# Mutations at the interface between a nanobody and RsbW

The target was the anti-sigma B factor RsbW from the Terrabacteria group, possibly a single domain of it: MSPEEFQVVELRIPNKPEYVSVARLTLSGIASRMNFSYDEVEDLKIAIAEACTNAIQHAYGKDKGIEEEVIIRYLINPQKLIIEVQDKGRGFDPDIIGKGPPGLDTEGGLGIFLIKALVDEVKFKVNKEGGTQVQMIKYRKE

The starting binder was a 113-residue nanobody: DVQLVESGGGLVQPGGSLRLSCAASESIFKGYSLAWYRQGPGEQRELVAVILRNGKELYADSVKGRFTISRDNAKNMVYLLMSNLRPEDTAVYYCNRLYYGPWGQGTQVTVSS

The site was mostly helical. It comprised an acidic stretch of the target (Asp39, Glu42, Asp43 and Glu50), the basic Arg24 and Lys45, and a nonpolar surface including Ile46, Leu110, Phe113, Leu114 and Leu118. Residues were numbered sequentially along each chain, without an antibody numbering scheme.

All structures and shifts in binding were computed, and none was checked by experiment. Each mutant was made from, and compared with, the best design so far, termed the baseline.

## Leu98Asp

The nanobody's Leu98, in CDR3, lay against the target's Ile46 and Leu114. Replacing it with aspartate was predicted to weaken binding greatly. The mutant could not be placed reliably on the target, probably because a carboxylate is costly to bury between hydrocarbon side chains.

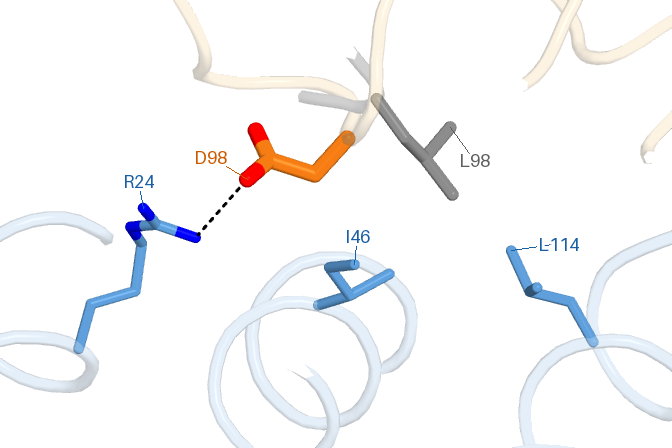
Leu98Asp beside target Arg24, Ile46 and Leu114, with the old side chain gray, the new one orange and target residues blue. Each close-up shows one of several predicted models, with close polar atoms joined by dashes; the text counts only contacts that most of the models share.

## Leu52Phe/Arg53Pro/Leu98Phe

In CDR2, Leu52 touched the target's Leu118, and Arg53 formed salt bridges with its Asp39 and Asp43. Changing both, together with Leu98, was computed to be highly unfavorable. No dependable binding mode emerged. Proline cannot form salt bridges and the phenylalanines may have crowded the interface, but their effects were not separated.

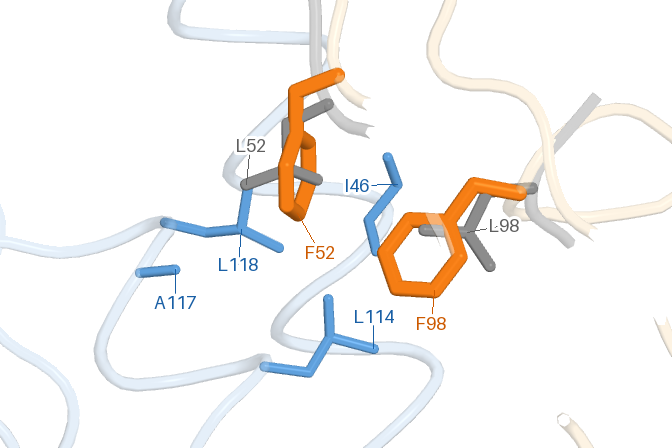
Leu98Phe and Leu52Phe, overlaid on the baseline pose, with target Ile46, Leu114, Ala117 and Leu118.

## Arg53Tyr/Tyr99Val

This mutant replaced the salt-bridging Arg53 and CDR3's Tyr99, which contacted the target's Ile46, Ala49 and Glu50 and hydrogen-bonded to Glu50 and, through its backbone, Arg24. It was expected to be a much weaker binder. Its placement was uncertain, plausibly because tyrosine lacks arginine's charge and valine lacks tyrosine's reach and hydroxyl.

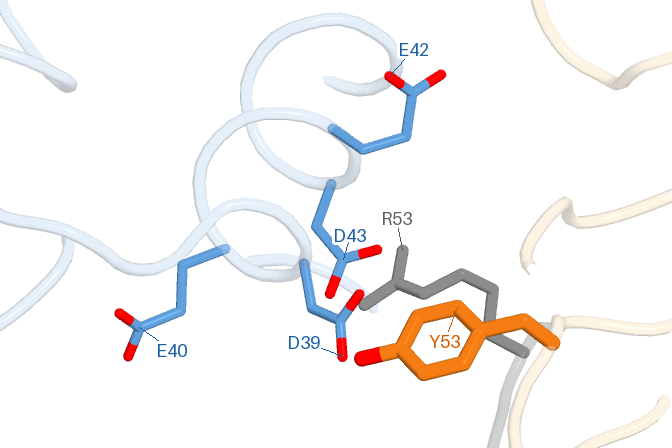
Arg53Tyr, overlaid on the baseline pose, with target Asp39, Glu40, Glu42 and Asp43.

## Ser33Arg/Leu58Pro

Ser33 in CDR1 only grazed the target's Ile46, while Leu58 in CDR2 rested on its Leu114. With both mutated, the modelled interaction got weaker and yielded no trustworthy pose. Arginine may have been too large, or proline may have distorted the backbone and sacrificed a nonpolar contact.

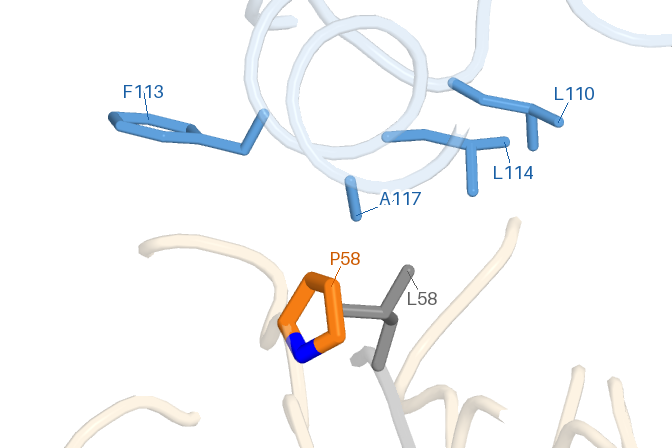
Leu58Pro with target Leu110, Phe113, Leu114 and Ala117.

## Tyr32Lys/Arg53Tyr/Tyr99Lys

Tyr32 in CDR1, which leaned on the target's Glu42, was mutated along with Arg53 and Tyr99. The combination was predicted to destabilize the complex, and the nanobody's position was left unresolved. Lysines near acidic target residues apparently could not make up for the original side chains.

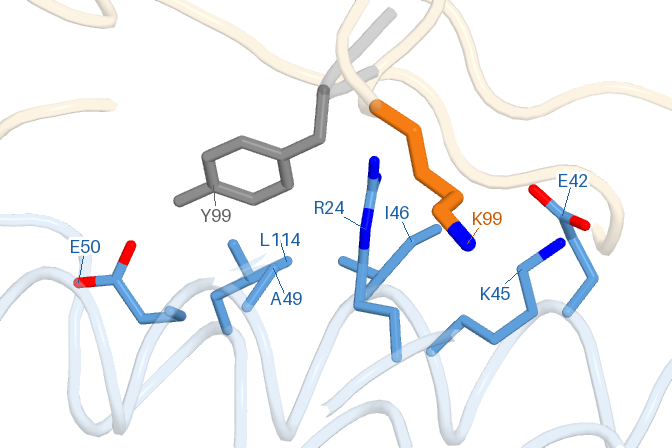
Tyr99Lys, overlaid on the baseline pose, with target Arg24, Glu42, Lys45, Ile46, Ala49, Glu50 and Leu114.

## Tyr32His/Leu98Val

Smaller residues replaced Tyr32, next to the target's Glu42, and Leu98, between its Ile46 and Leu114. The pair was predicted to strengthen binding, and this mutant became the baseline. His32 hydrogen-bonded to Glu42, while Val98 retained Ile46 but lost Leu114. A compact hydrogen-bond donor may suit the carboxylate, and valine kept position 98 nonpolar, although neither mutation was tested alone.

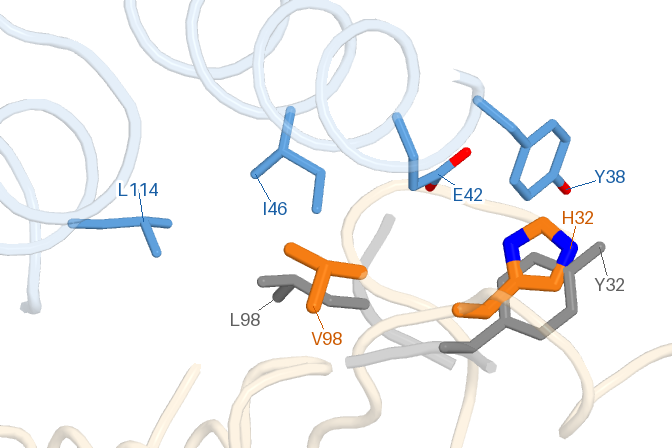
Leu98Val and Tyr32His with target Tyr38, Glu42, Ile46 and Leu114.

## Leu58Arg/Tyr59Ile

Leu58 contacted the target's Leu114, and its CDR2 neighbor Tyr59 brushed the target's Leu110. Mutating both made the modelled interaction far weaker, with no credible docking arrangement. A charge against this hydrophobic patch was a likely cause, though the isoleucine may have contributed.

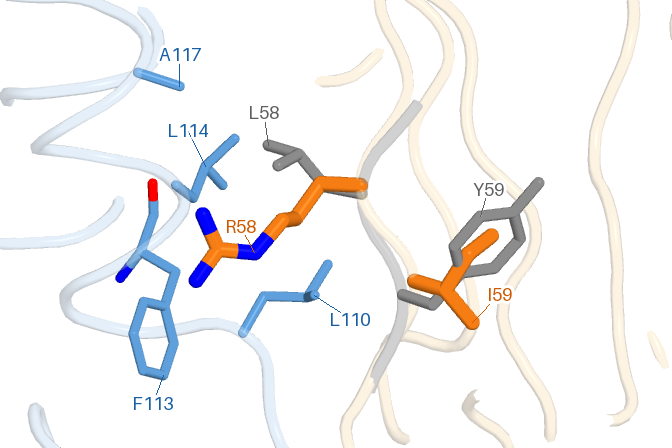
Leu58Arg and Tyr59Ile, overlaid on the baseline pose, with target Leu110, Phe113, Leu114 and Ala117.

## Arg53Asn/Leu58Tyr/Val98Leu

Arg53 paired with the target's aspartates, Leu58 met its Leu114, and Val98 met its Ile46. Replacing all three was predicted to destabilize the complex severely, and the pose became unreliable. Since the starting design had accommodated Leu98, the lost charge at 53 or the bulky ring at 58 seemed the likelier cause.

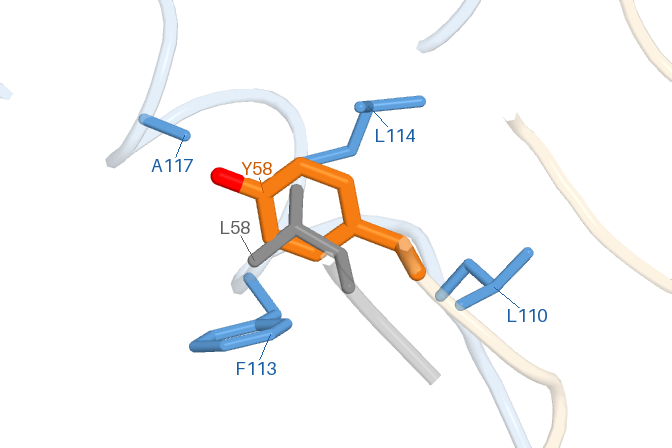
Leu58Tyr with target Leu110, Phe113, Leu114 and Ala117.

## Leu34Val/Lys56Gln/Tyr100Glu

Leu34 in CDR1 had no persistent target contact, Lys56 in CDR2 lay on the target's Ala117, and Tyr100 in CDR3 hydrogen-bonded to its Glu42 and Lys45. The triple mutant was expected to be a stronger binder and was adopted as the baseline.

Glu100 formed a salt bridge with the target's Arg24, although it also sat near the like-charged Glu42. Val34 still had no lasting contact, and Gln56 only skimmed Ala117. The new ion pair offered the most evident explanation, but its contribution was not isolated.

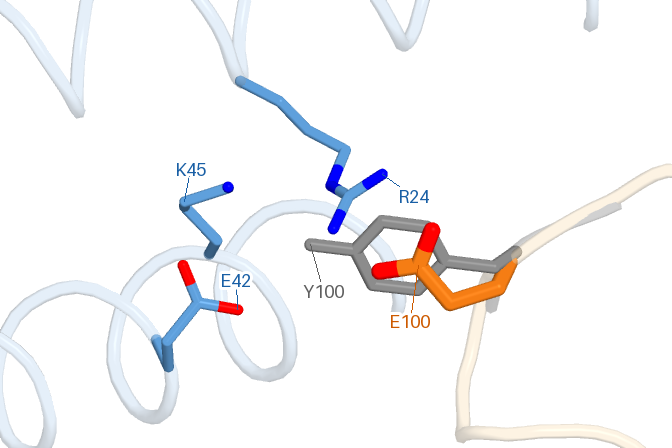
Tyr100Glu with target Arg24, Glu42 and Lys45.

## Ser33Asp/Tyr59Leu/Tyr99Thr

Ser33 and Tyr59 made marginal contacts with the target's Ile46 and Leu110, respectively, whereas Tyr99 engaged its Arg24, Ala49, Glu50 and Thr53. The three mutations together were predicted to weaken binding sharply.

Thr99 kept none of those contacts and merely grazed Ile46. Asp33 pressed on Ile46 but approached the target's Asp43, and Leu59 remained peripheral. New contacts from the nanobody's Ala60 to the target's Gly109 and Leu110, and relief of the Glu100 clash of charges, apparently did not offset the lost tyrosine and added repulsion.

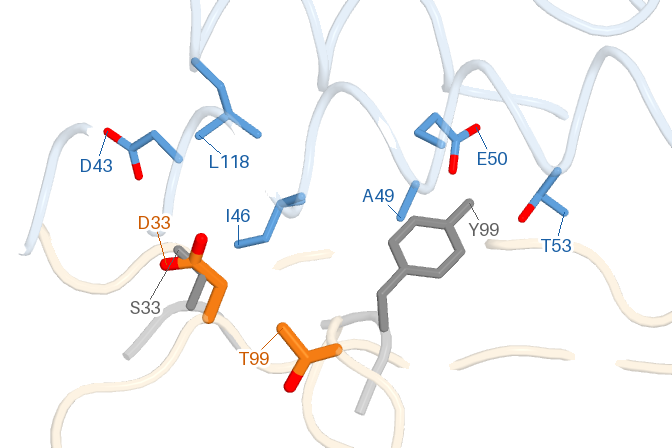
Tyr99Thr and Ser33Asp with target Asp43, Ile46, Ala49, Glu50, Thr53 and Leu118.

## Gly101Asp

Gly101 in CDR3 made no sustained contact with the target. Its mutation to aspartate was computed to be favorable and was carried into the baseline. Asp101 made no such contact either, but His32 now packed against the target's Tyr38. The contacts did not directly explain the gain, though replacing a flexible glycine may have steadied the loop.

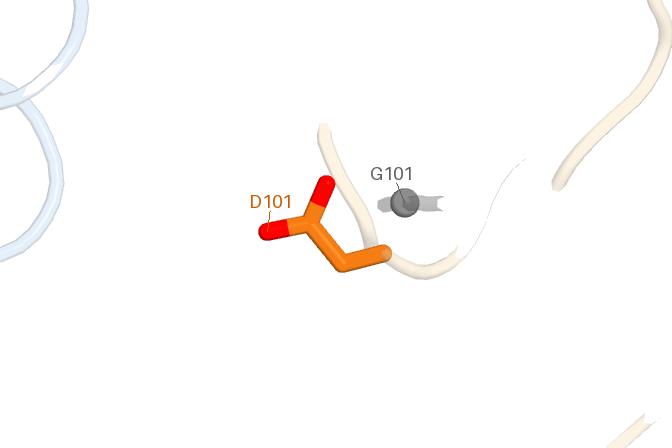
Gly101Asp, with no target residue near enough to be drawn.

## Ser33Tyr

Ser33, still at the margin of the target's Ile46, was replaced by tyrosine. The mutant was expected to be a far weaker binder. Tyr33 hydrogen-bonded to the target's Asp43 and touched its Ile46 and Leu118, but His32 lost Tyr38. The ring may have disturbed the surrounding fit at a cost that exceeded the value of its own contacts.

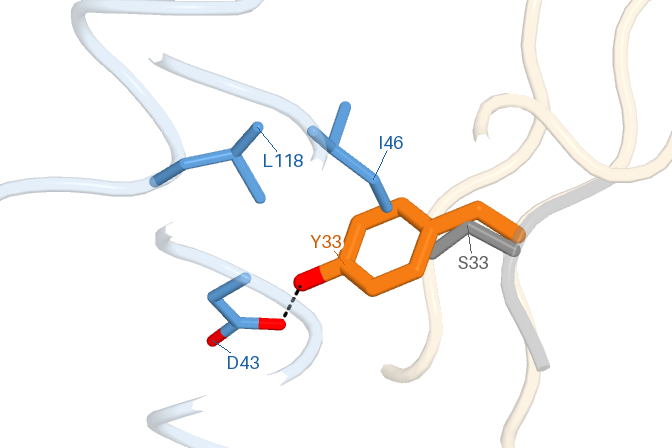
Ser33Tyr with target Asp43, Ile46 and Leu118.

## His32Trp

His32 rested against the target's Tyr38. Exchanging it for tryptophan was predicted to destabilize the complex. Trp32 found no stable partner, and a hydrogen bond from the framework's Gln44 to the target's Gln57 disappeared. The nanobody's Leu52 gained packing on Leu118 and its Arg97 a salt bridge to Glu42, suggesting that the larger ring shifted the interface without improving it.

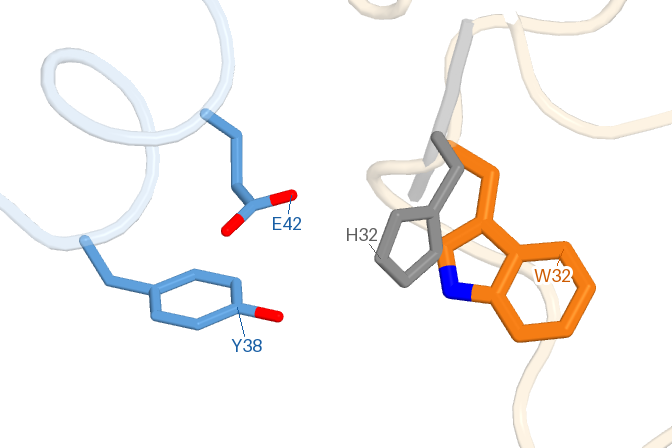
His32Trp with target Tyr38 and Glu42.

## Ser33Asp

Here aspartate alone replaced Ser33, which lightly touched the target's Ile46. The modelled interaction got weaker. Asp33 lay close to the target's Asp43, and both the His32 contact with Tyr38 and the Gln44 bond to Gln57 were lost. Repulsion probably contributed, and the results with tyrosine and arginine were also consistent with a position that had little spare room.

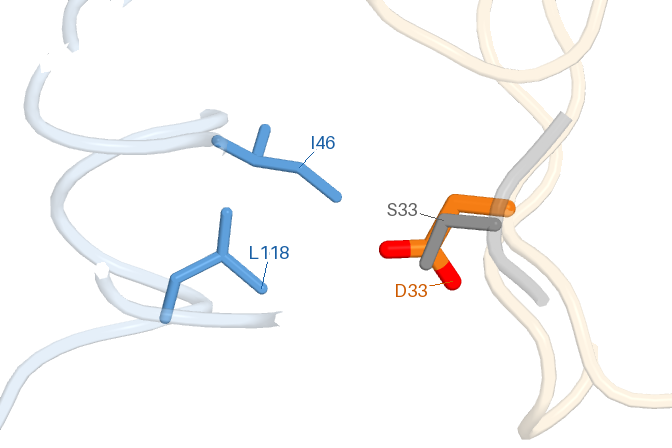
Ser33Asp with target Ile46 and Leu118.

## Leu52Met

Leu52 made only slight contact with the target's Leu114, Ala117 and Leu118. Methionine at this position was computed to be unfavorable. Met52 packed more closely on both leucines, yet His32 again lost Tyr38. The longer side chain may have nudged the nanobody out of its fit elsewhere.

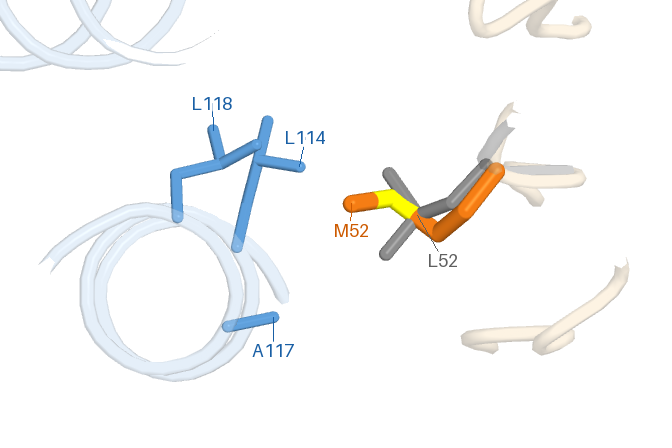
Leu52Met with target Leu114, Ala117 and Leu118.

## Tyr59Phe

Tyr59, at the edge of the target's Leu110, was mutated to phenylalanine. Predicted binding was essentially unchanged, and the baseline was kept. Phe59 made the same glancing contact, implying that the hydroxyl contributed little.

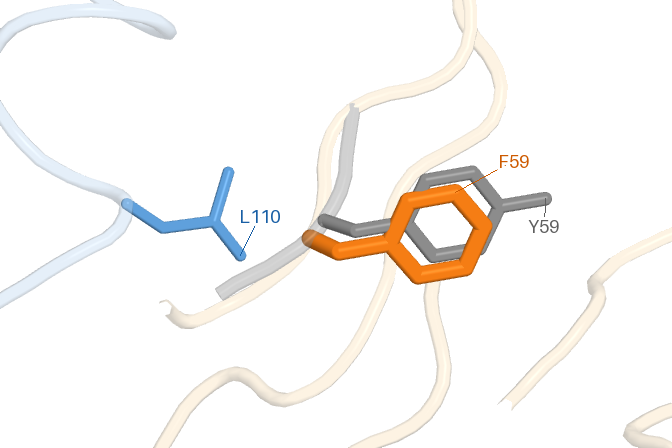
Tyr59Phe with target Leu110.

## The resulting design

The best design carried Tyr32His/Leu34Val/Lys56Gln/Leu98Val/Tyr100Glu/Gly101Asp. It was expected to be a much stronger binder than the starting nanobody, although its interface was modelled with only moderate confidence.

Its sequence was: DVQLVESGGGLVQPGGSLRLSCAASESIFKGHSVAWYRQGPGEQRELVAVILRNGQELYADSVKGRFTISRDNAKNMVYLLMSNLRPEDTAVYYCNRVYEDPWGQGTQVTVSS

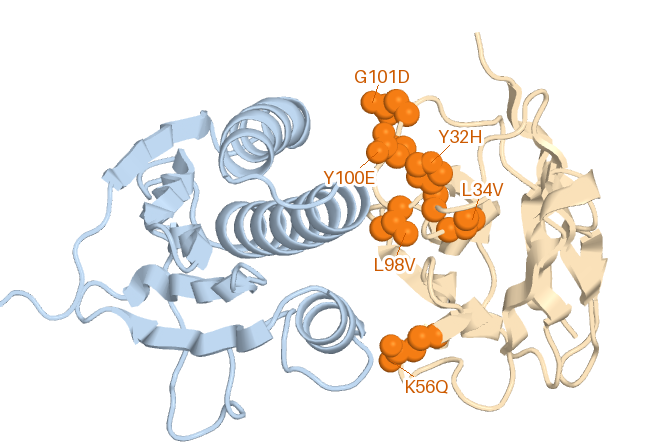
The final complex, with the target pale blue, the nanobody pale orange and the side chains that differ from the start as orange spheres.

## What the predictions favored

The predictions favored a binder that matched both the charged and the nonpolar parts of the site. The nanobody's Arg53 supplied a long cation for the target's Asp39 and Asp43, and Tyr99 supplied a ring and hydroxyl for its Ala49 and Glu50. Every mutant lacking either was predicted to bind more weakly, though each carried other mutations too. Glu100 offered a carboxylate to the target's Arg24, and the compact His32 fitted against its Tyr38.

Aliphatic side chains suited the hydrophobic surface, with Val98 on the target's Ile46, Leu58 on its Phe113 and Leu114, and the framework's Leu47 on its Leu110. Framework residues Gln44 and Asp61 added contacts with the target's Gln57 and Gly108. Away from the target, aspartate was preferred to glycine at 101, while position 59 accepted either tyrosine or phenylalanine.

Single mutations argued against aspartate at 98, tryptophan at 32, methionine at 52, and a bulky or acidic replacement for the small Ser33. Combined mutants cast less specific doubt on proline, arginine and tyrosine at 58. Overall, the predictions favored preserving the fit of the whole interface over adding contacts at one position.